# Designing a minibinder for a bacterial P-type ATPase

The starting design is a 72-residue minibinder modelled against part of a bacterial cation-transporting P-type ATPase. All structures and binding effects here are inferred by computation, not observed in experiments.

Target sequence: MAKIPFDSQYKYMSTLQHIDGDARVLITGAPDVIFAMCREQMSRHGAVPFEAQYWEEEMARFARQGLRMVAAACKPASLDATTLNHEDLQEGLIFLGIAGMMDPPRPEAI

Starting binder: RRPRYFKEEIEIDGKRFTIVIAMPVDDDDEPTVTEAEFNEDDGTIDVYDEKTGKILFRLKLSKELFDKIYNQ

This is the structural model for those sequences.
């Protein structure tokens, strides 16, 4: 229900999501902005320290392949949370991953 | 410490796009069967453990998000 829509000045959007009986704030946006907000990264066994340089290099590798890139992170939320605001998202996020999109190839100019 | 990579083709506005996702993992030698599924109805990608069916996390990705970040 609660969300912060994308704003070009912040370069992220966020939503409050319920997944399997848990509530989380999902944050997606420009990789450099999201990386600066993260303290931890998700693993199979819980959150661990964020490896910022590693993920910056991975993002750059995909970008050089022509993909447009976003990053995603989350923050725990109460099940009864009803509001989101920018002040709560500026730091302490848990990095979830990066995603790249490649548009369909252009038709050949032949 | 090797990332888990997914490659998926998704349909947006009648066109097929390729999505690549890379996520942190902490076990290279004993892989969990982790899959990603795009939900075309709302533009979400569910990342789940295929063996148990449990959703690990959900990404909300849309072409509009990429366009706004990239083309602003």
């Amino acid at each position: 229900m609660a969300k912060i829509p994308f704003d070009s000045q912040y370069k992220y959007m966020s939503t409050l999501q319920h997944i399997d009986g848990d509530a989380r704030v999902l944050i997606t946006g420009a990789p450099d902005v999201i990386f600066a907000m993260c303290r931890e990264q998700m693993s199979r066994h819980g959150a661990v320290p964020f490896e910022a340089q590693y993920w910056e290099e991975e993002m750059a590798r995909f970008a050089r392949q022509g993909l447009r890139m976003v990053a995603a992170a989350c923050k725990p939320a109460s099940l009864d949370a009803t509001t989101l605001n920018h002040e709560d998202l500026q730091e302490g996020l848990i990095f979830l991953g990066i995603a790249g999109m490649m548009d369909p190839p252009r038709p050949e100019a032949i | 410490r090797r990332p888990r990579y997914f490659k998926e083709e998704i349909e947006i506005d009648g066109k097929r796009f390729t999505i690549v996702i890379a996520m942190p993992v902490d076990d290279d030698d004993e892989p969990t069967v982790t899959e990603a599924e795009f939900n075309e109805d709302d533009g979400t990608i569910d990342v789940y453990d295929e063996k148990t069916g449990k959703i690990l996390f959900r990404l909300k990705l849309s072409k509009e998000l990429f366009d706004k970040i990239y083309n602003q």

The binder's second strand pairs with a target strand, forming backbone hydrogen bonds to the target's I98, G100 and M102. Its first strand lies against the target helix carrying Y54, W55, E58, R61 and F62. Its C-terminal helix covers a patch that includes the target's F6, M13, R68, V70 and M101.

Each step adds mutations to the reference, the best design so far. Mutations always belong to the binder.

1. Relative to the reference, V20I+M23V+K60Y is predicted to bind about the same. On the pairing strand, I20 keeps valine's backbone bond to target G100 and its contact with F62, but loses L67. Position 23 only grazes the target either way, while Y60, on the fifth strand, reaches target M13. These small trades may cancel, and the starting design remains the reference.

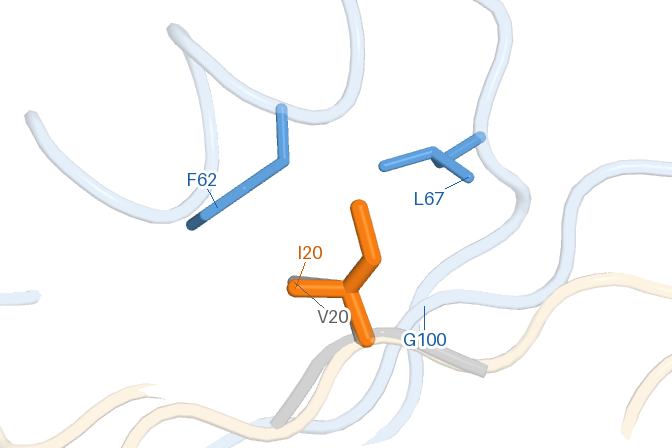
V20I beside target F62, L67 and G100, with the old side chain in gray, the new one in orange and target residues in blue. Only one of the repeated predictions is pictured each time, with dashes for its possible hydrogen bonds; the text goes by what most predictions agree on, which may be fewer bonds.

2. With R1G+I69L, the complex is predicted to hold about as well as before. Glycine gives up the N-terminal salt bridge to target E51, which suggests that this bridge is dispensable. In the helix, L69 still meets target F6, G29 and A30, exchanging V70 for K11. Neither mutation is kept.

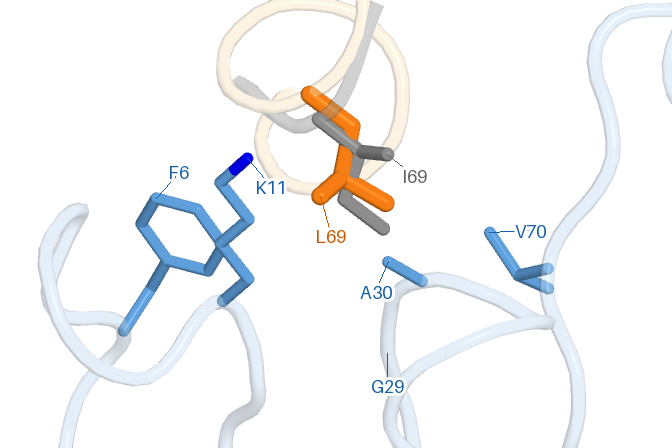
I69L with target F6, K11, G29, A30 and V70.

3. The binder is altered by I12T+A22G+R58F, and its predicted grip loosens. G22 keeps the backbone bond to target I98 but lacks the methyl group that rested against W55 and I98, a plausible cost. T12 loses a faint contact with target M101, and F58 engages target Q17 without rescuing the set.

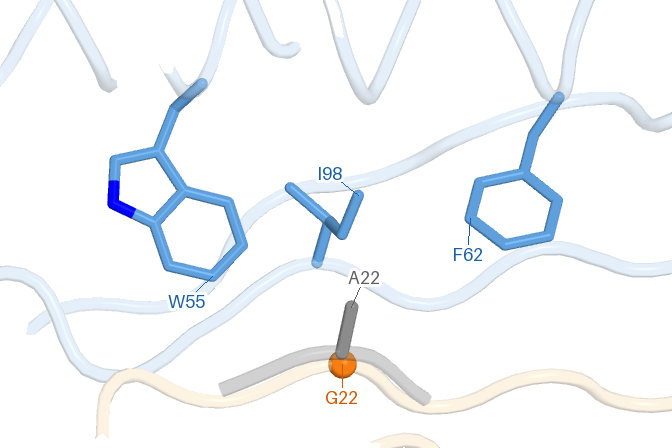
A22G with target W55, F62 and I98.

4. The model says F66I+D67G weakens the interface. The binder's F66 ring spreads across target R68, M69, V70, A99, G100 and M101, whereas isoleucine reaches only R68 and M101. G67 removes a salt bridge to target R68, and glycine also tends to destabilize helices. Either mutation could be responsible.

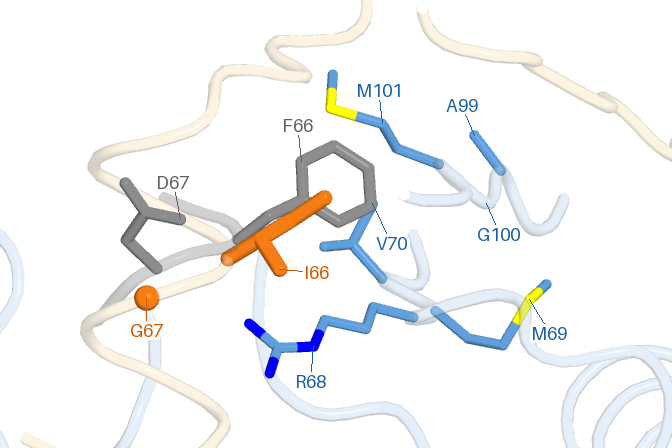
F66I and D67G with target R68, M69, V70 and A99 to M101.

5. Predicted binding strength for F66A+K68M seems lower than for the reference. Alanine at 66 has no lasting target contact. M68 retains lysine's contact with target F6 and adds G29, and the binder's I69 now reaches target R68 and M101, but this apparently cannot make up for the missing ring.

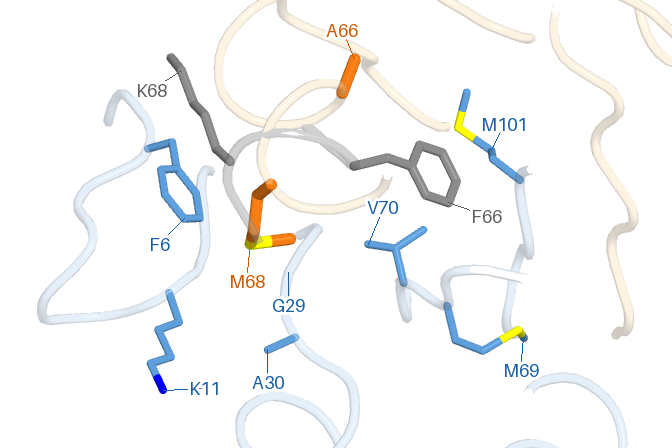
F66A and K68M with target F6, G29, M69, V70 and M101.

6. If D27N+Q72N is tested, it is expected to come out level with the reference. The binder's D27, in a loop, only brushes target R44, and N27 lets go of it. Neither residue at the C-terminus holds the target here. Little changes at the interface, and the reference stands.

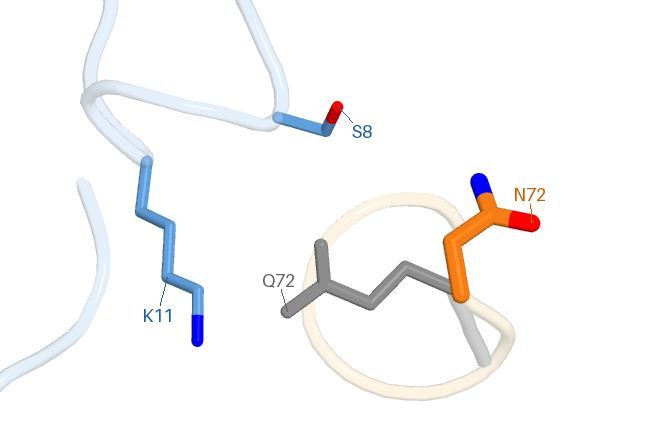
Q72N near target S8 and K11.

7. Compared with the reference, I19P+I21L is predicted to bind more weakly. Proline largely gives up the contact that binder I19 makes with target M101, and the neighboring backbone bond from binder T18 to target M102 disappears. Proline lacks an amide hydrogen and fits poorly in strands, so it likely disturbs the pairing. L21, like isoleucine, only skims target I98 and A99.

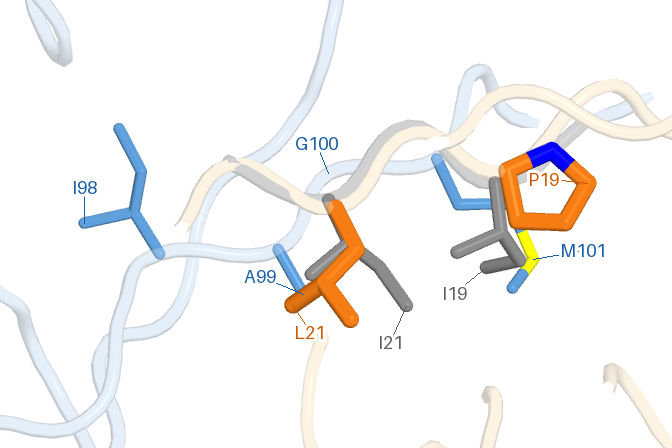
I19P and I21L along target I98, A99, G100 and M101.

8. Owing to R1I+I21V+M23V, the modelled complex strengthens. I1 rests against target E51 in place of the salt bridge, and both valines remain marginal contacts on the pairing strand. Elsewhere, binder P24 and L59 gain target L96, and binder F57 gains target M42. Valine favors strands and may help the binder settle, though no single mutation can be credited. This design becomes the reference.

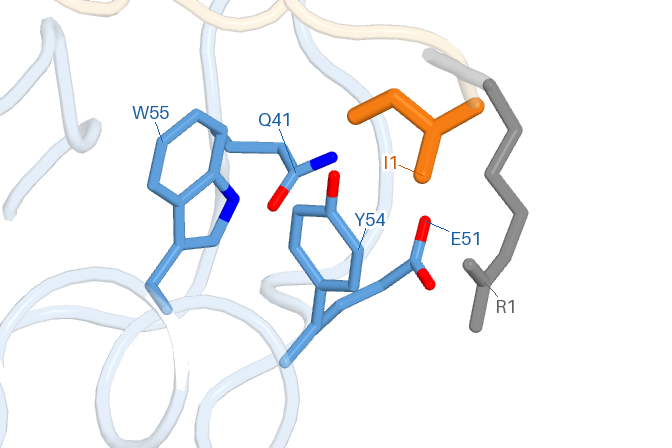
R1I with target Q41, E51, Y54 and W55.

9. After V23Y+I69W, the predicted grip is far looser. Y23 touches the target no more than valine does. W69 abandons isoleucine's contacts with target F6, G29 and A30 and lies over R68 to V70 and A99 to M101, the patch that binder F66 occupies in the reference. This suggests that the bulky ring forces a different pose, despite its new hydrogen bonds to target R68.

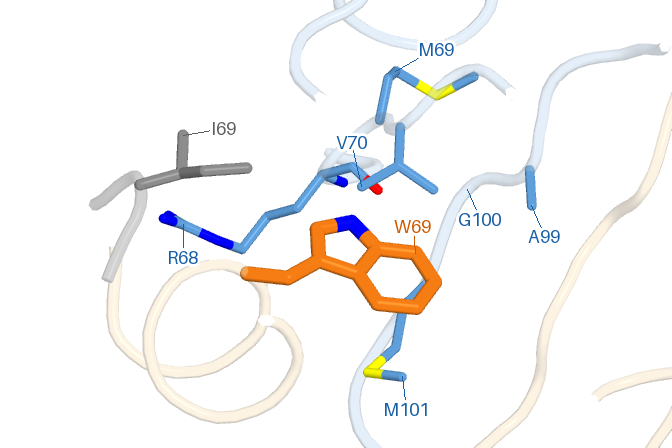
I69W with target R68 to V70 and A99 to M101, the old binder laid onto the new pose.

10. According to the model, P24Y+K63D weakens the interface. At the end of the pairing strand, Y24 leaves target W55, F95 and L96 for M42, S43 and V48, keeping only Q41. In the helix, D63 turns a like-charge encounter with target R68 into a salt bridge but loses target M101. The lost nonpolar contacts may outweigh the better charge match.

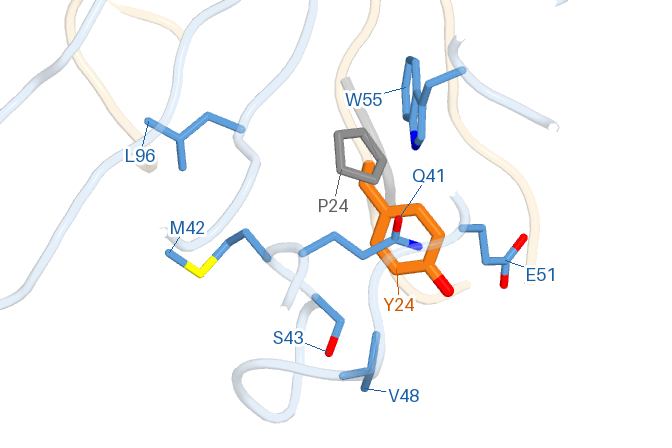
P24Y with target Q41, M42, S43, V48, W55 and L96.

11. Predicted binding for the L65H+Q72E variant seems weaker than for the reference. The binder's L65 nestles among target F6, M13, T28 and V70, while the more polar histidine keeps only M13, probably a poor match for this largely greasy spot. E72 also loses the hydrogen bond that Q72 makes to target R68 in the current reference.

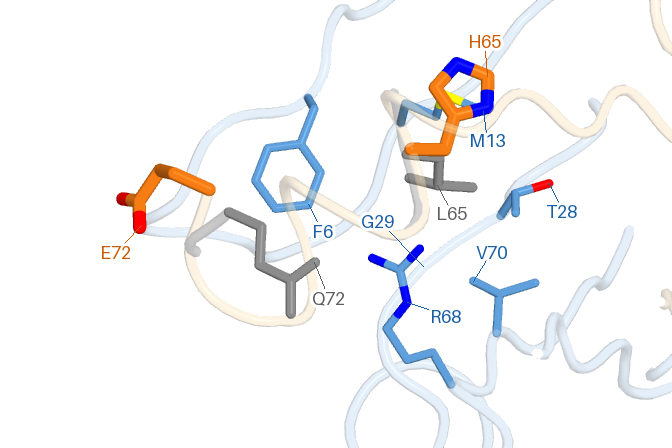
L65H and Q72E with target F6, M13, T28, R68 and V70.

12. Put to the test, V20E+F66Q is expected to fall behind the reference. E20 keeps valine's contacts and adds a salt bridge to target R61, though it brings a charge next to nonpolar F62 and L67. Q66 hydrogen-bonds to target R68 but loses M69, V70, A99 and G100. The polar gains apparently do not repay the loss of the ring's coverage.

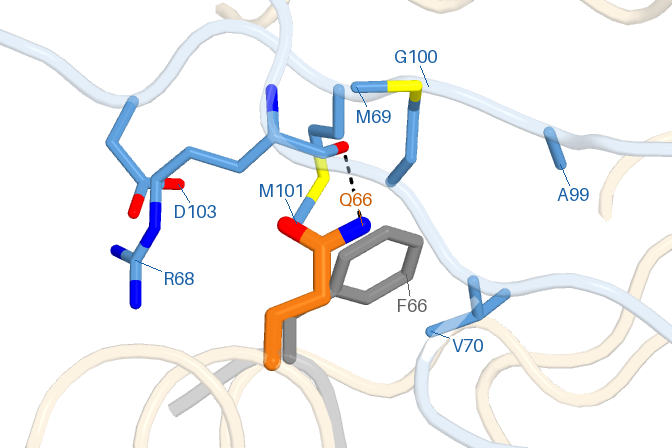
F66Q with target R68 to V70, A99 to M101 and D103.

13. Relative to the reference, P31R+F66D is predicted to bind less well. Loop position 31 is clear of the target with either residue, although removing proline could affect the fold. D66 touches only target R68 and M101 and forms no salt bridge with the arginine. A short, charged side chain seems ill suited to this mostly nonpolar patch.

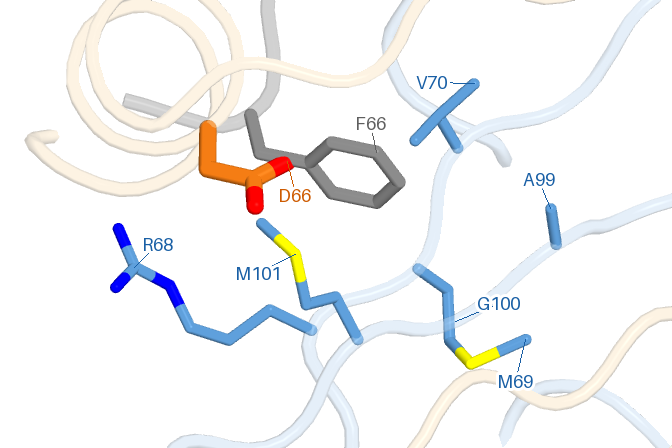
F66D with target R68, M69, V70 and A99 to M101.

14. With F17R+T18R+K68M, the complex is predicted to weaken. The binder's F17, on the pairing strand, lies against target M101, D103 and P104; arginine makes a salt bridge to D103 but loses P104. R18 keeps the backbone bond to target M102 and adds side-chain contact, and M68 still touches target F6. Losing the ring at 17 is one possible cause.

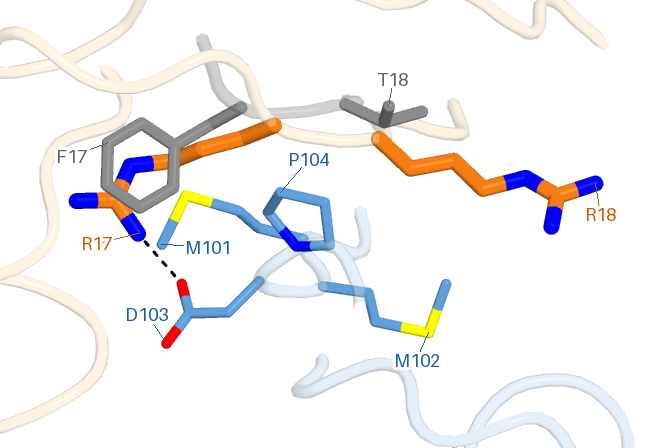
F17R and T18R with target M101, M102, D103 and P104.

15. The binder takes on I1G+E64N, and its predicted grip tightens. G1 drops the contact with target E51, and helix position 64 has no lasting target contact before or after. The contacts do not explain the gain. Both mutations are carried into the new reference.

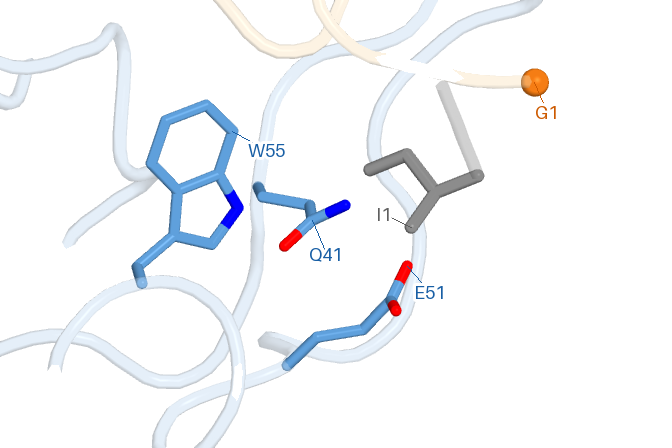
I1G near target Q41, E51 and W55.

16. The model says D67E+I69L weakens the interface greatly. Glutamate preserves the charge at 67, yet the salt bridge to target R68 is lost. L69 keeps isoleucine's partners and adds target K11. Because I69L appears in the neutral step 2, suspicion falls on the longer side chain at 67, although the backgrounds differ.

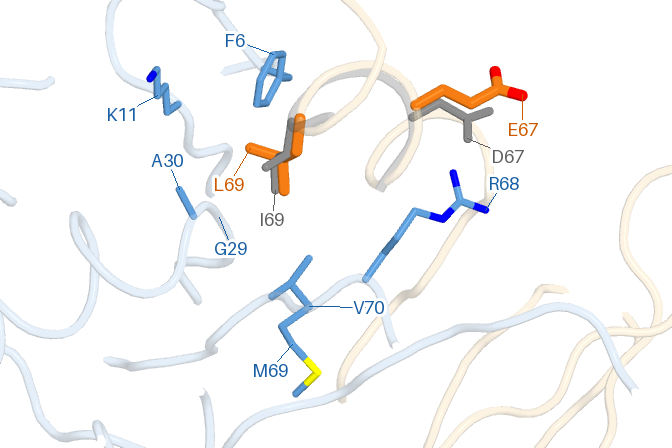
I69L and D67E with target F6, K11, G29, A30, R68 and V70.

17. Predicted binding for P3H+Y5E seems stronger than for the reference. On the first strand, H3 keeps proline's contacts with target Y54 and W55, adds E58, and hydrogen-bonds to Y54. E5 stays against target F62 and replaces tyrosine's hydrogen bond to E58 with a salt bridge to R61, despite the like charge of E58 nearby. The pair appears to suit the polar groups of this target helix, and both join the reference.

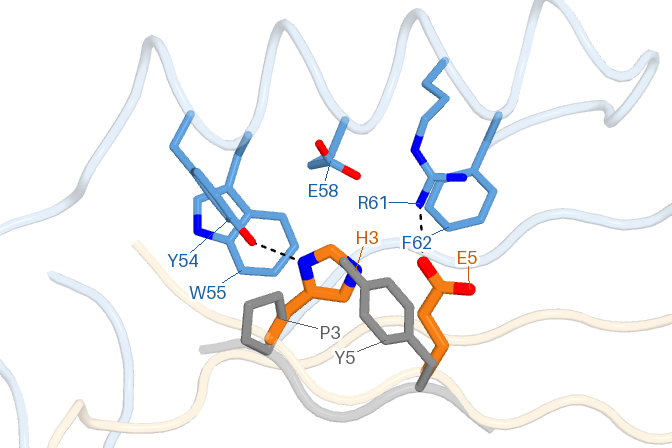
P3H and Y5E with target Y54, W55, E58, R61 and F62.

18. If P24S+F66H is tested, it is expected to land far behind the reference. S24 keeps proline's contacts and adds hydrogen bonds to the backbone of target M42, F95 and L96. H66 retains target R68, V70 and M101 but loses M69, A99 and G100, and the backbone bond from binder H3 to target Y54 also goes. A smaller, more polar ring may be inadequate at 66, though serine could share the blame.

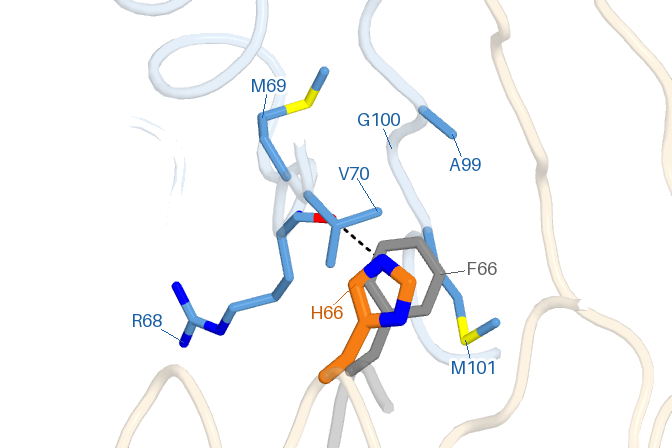
F66H with target R68, M69, V70 and A99 to M101.

The best design is the one from step 17. It differs from the start by R1G+P3H+Y5E+I21V+M23V+E64N and is predicted to bind far better, with a confidently modelled interface.

Final binder: GRHREFKEEIEIDGKRFTIVVAVPVDDDDEPTVTEAEFNEDDGTIDVYDEKTGKILFRLKLSKNLFDKIYNQ

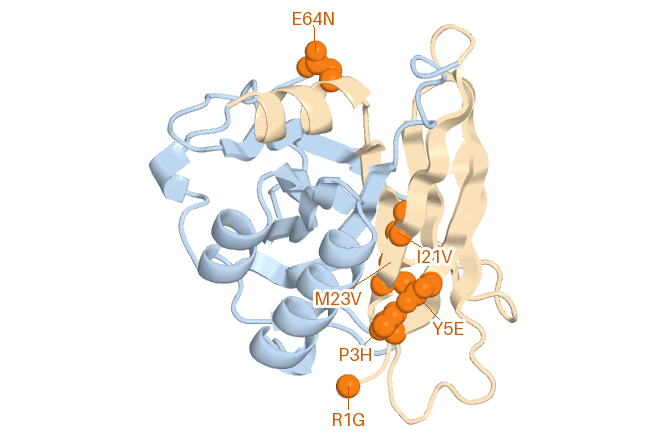
The final complex, with the target in pale blue, the binder in pale orange and side chains that differ from the start as orange spheres.

Since every step combines mutations, what this target wants has to be inferred. The predictions favor an intact pairing strand, with binder T18, V20 and A22 bonded to the backbone of target M102, G100 and I98. Along it, they favor an aromatic residue at 17, nonpolar side chains at 19 and 20, alanine at 22, valines at 21 and 23, and proline at 24 against target W55 and F95. Proline at 19 and glycine at 22 both appear in designs predicted to be weaker.

In the binder's helix, the predictions favor leucine at 65, phenylalanine at 66, aspartate at 67 to pair with target R68, and a medium aliphatic residue rather than tryptophan at 69. F66 has the most consistent support, as every design replacing it is predicted to be weaker. Polar residues are favored on the first strand, where H3 and E5 together engage target Y54 and R61. The main thing the predictions warn against is giving up a well-fitted nonpolar contact to gain a hydrogen bond or salt bridge.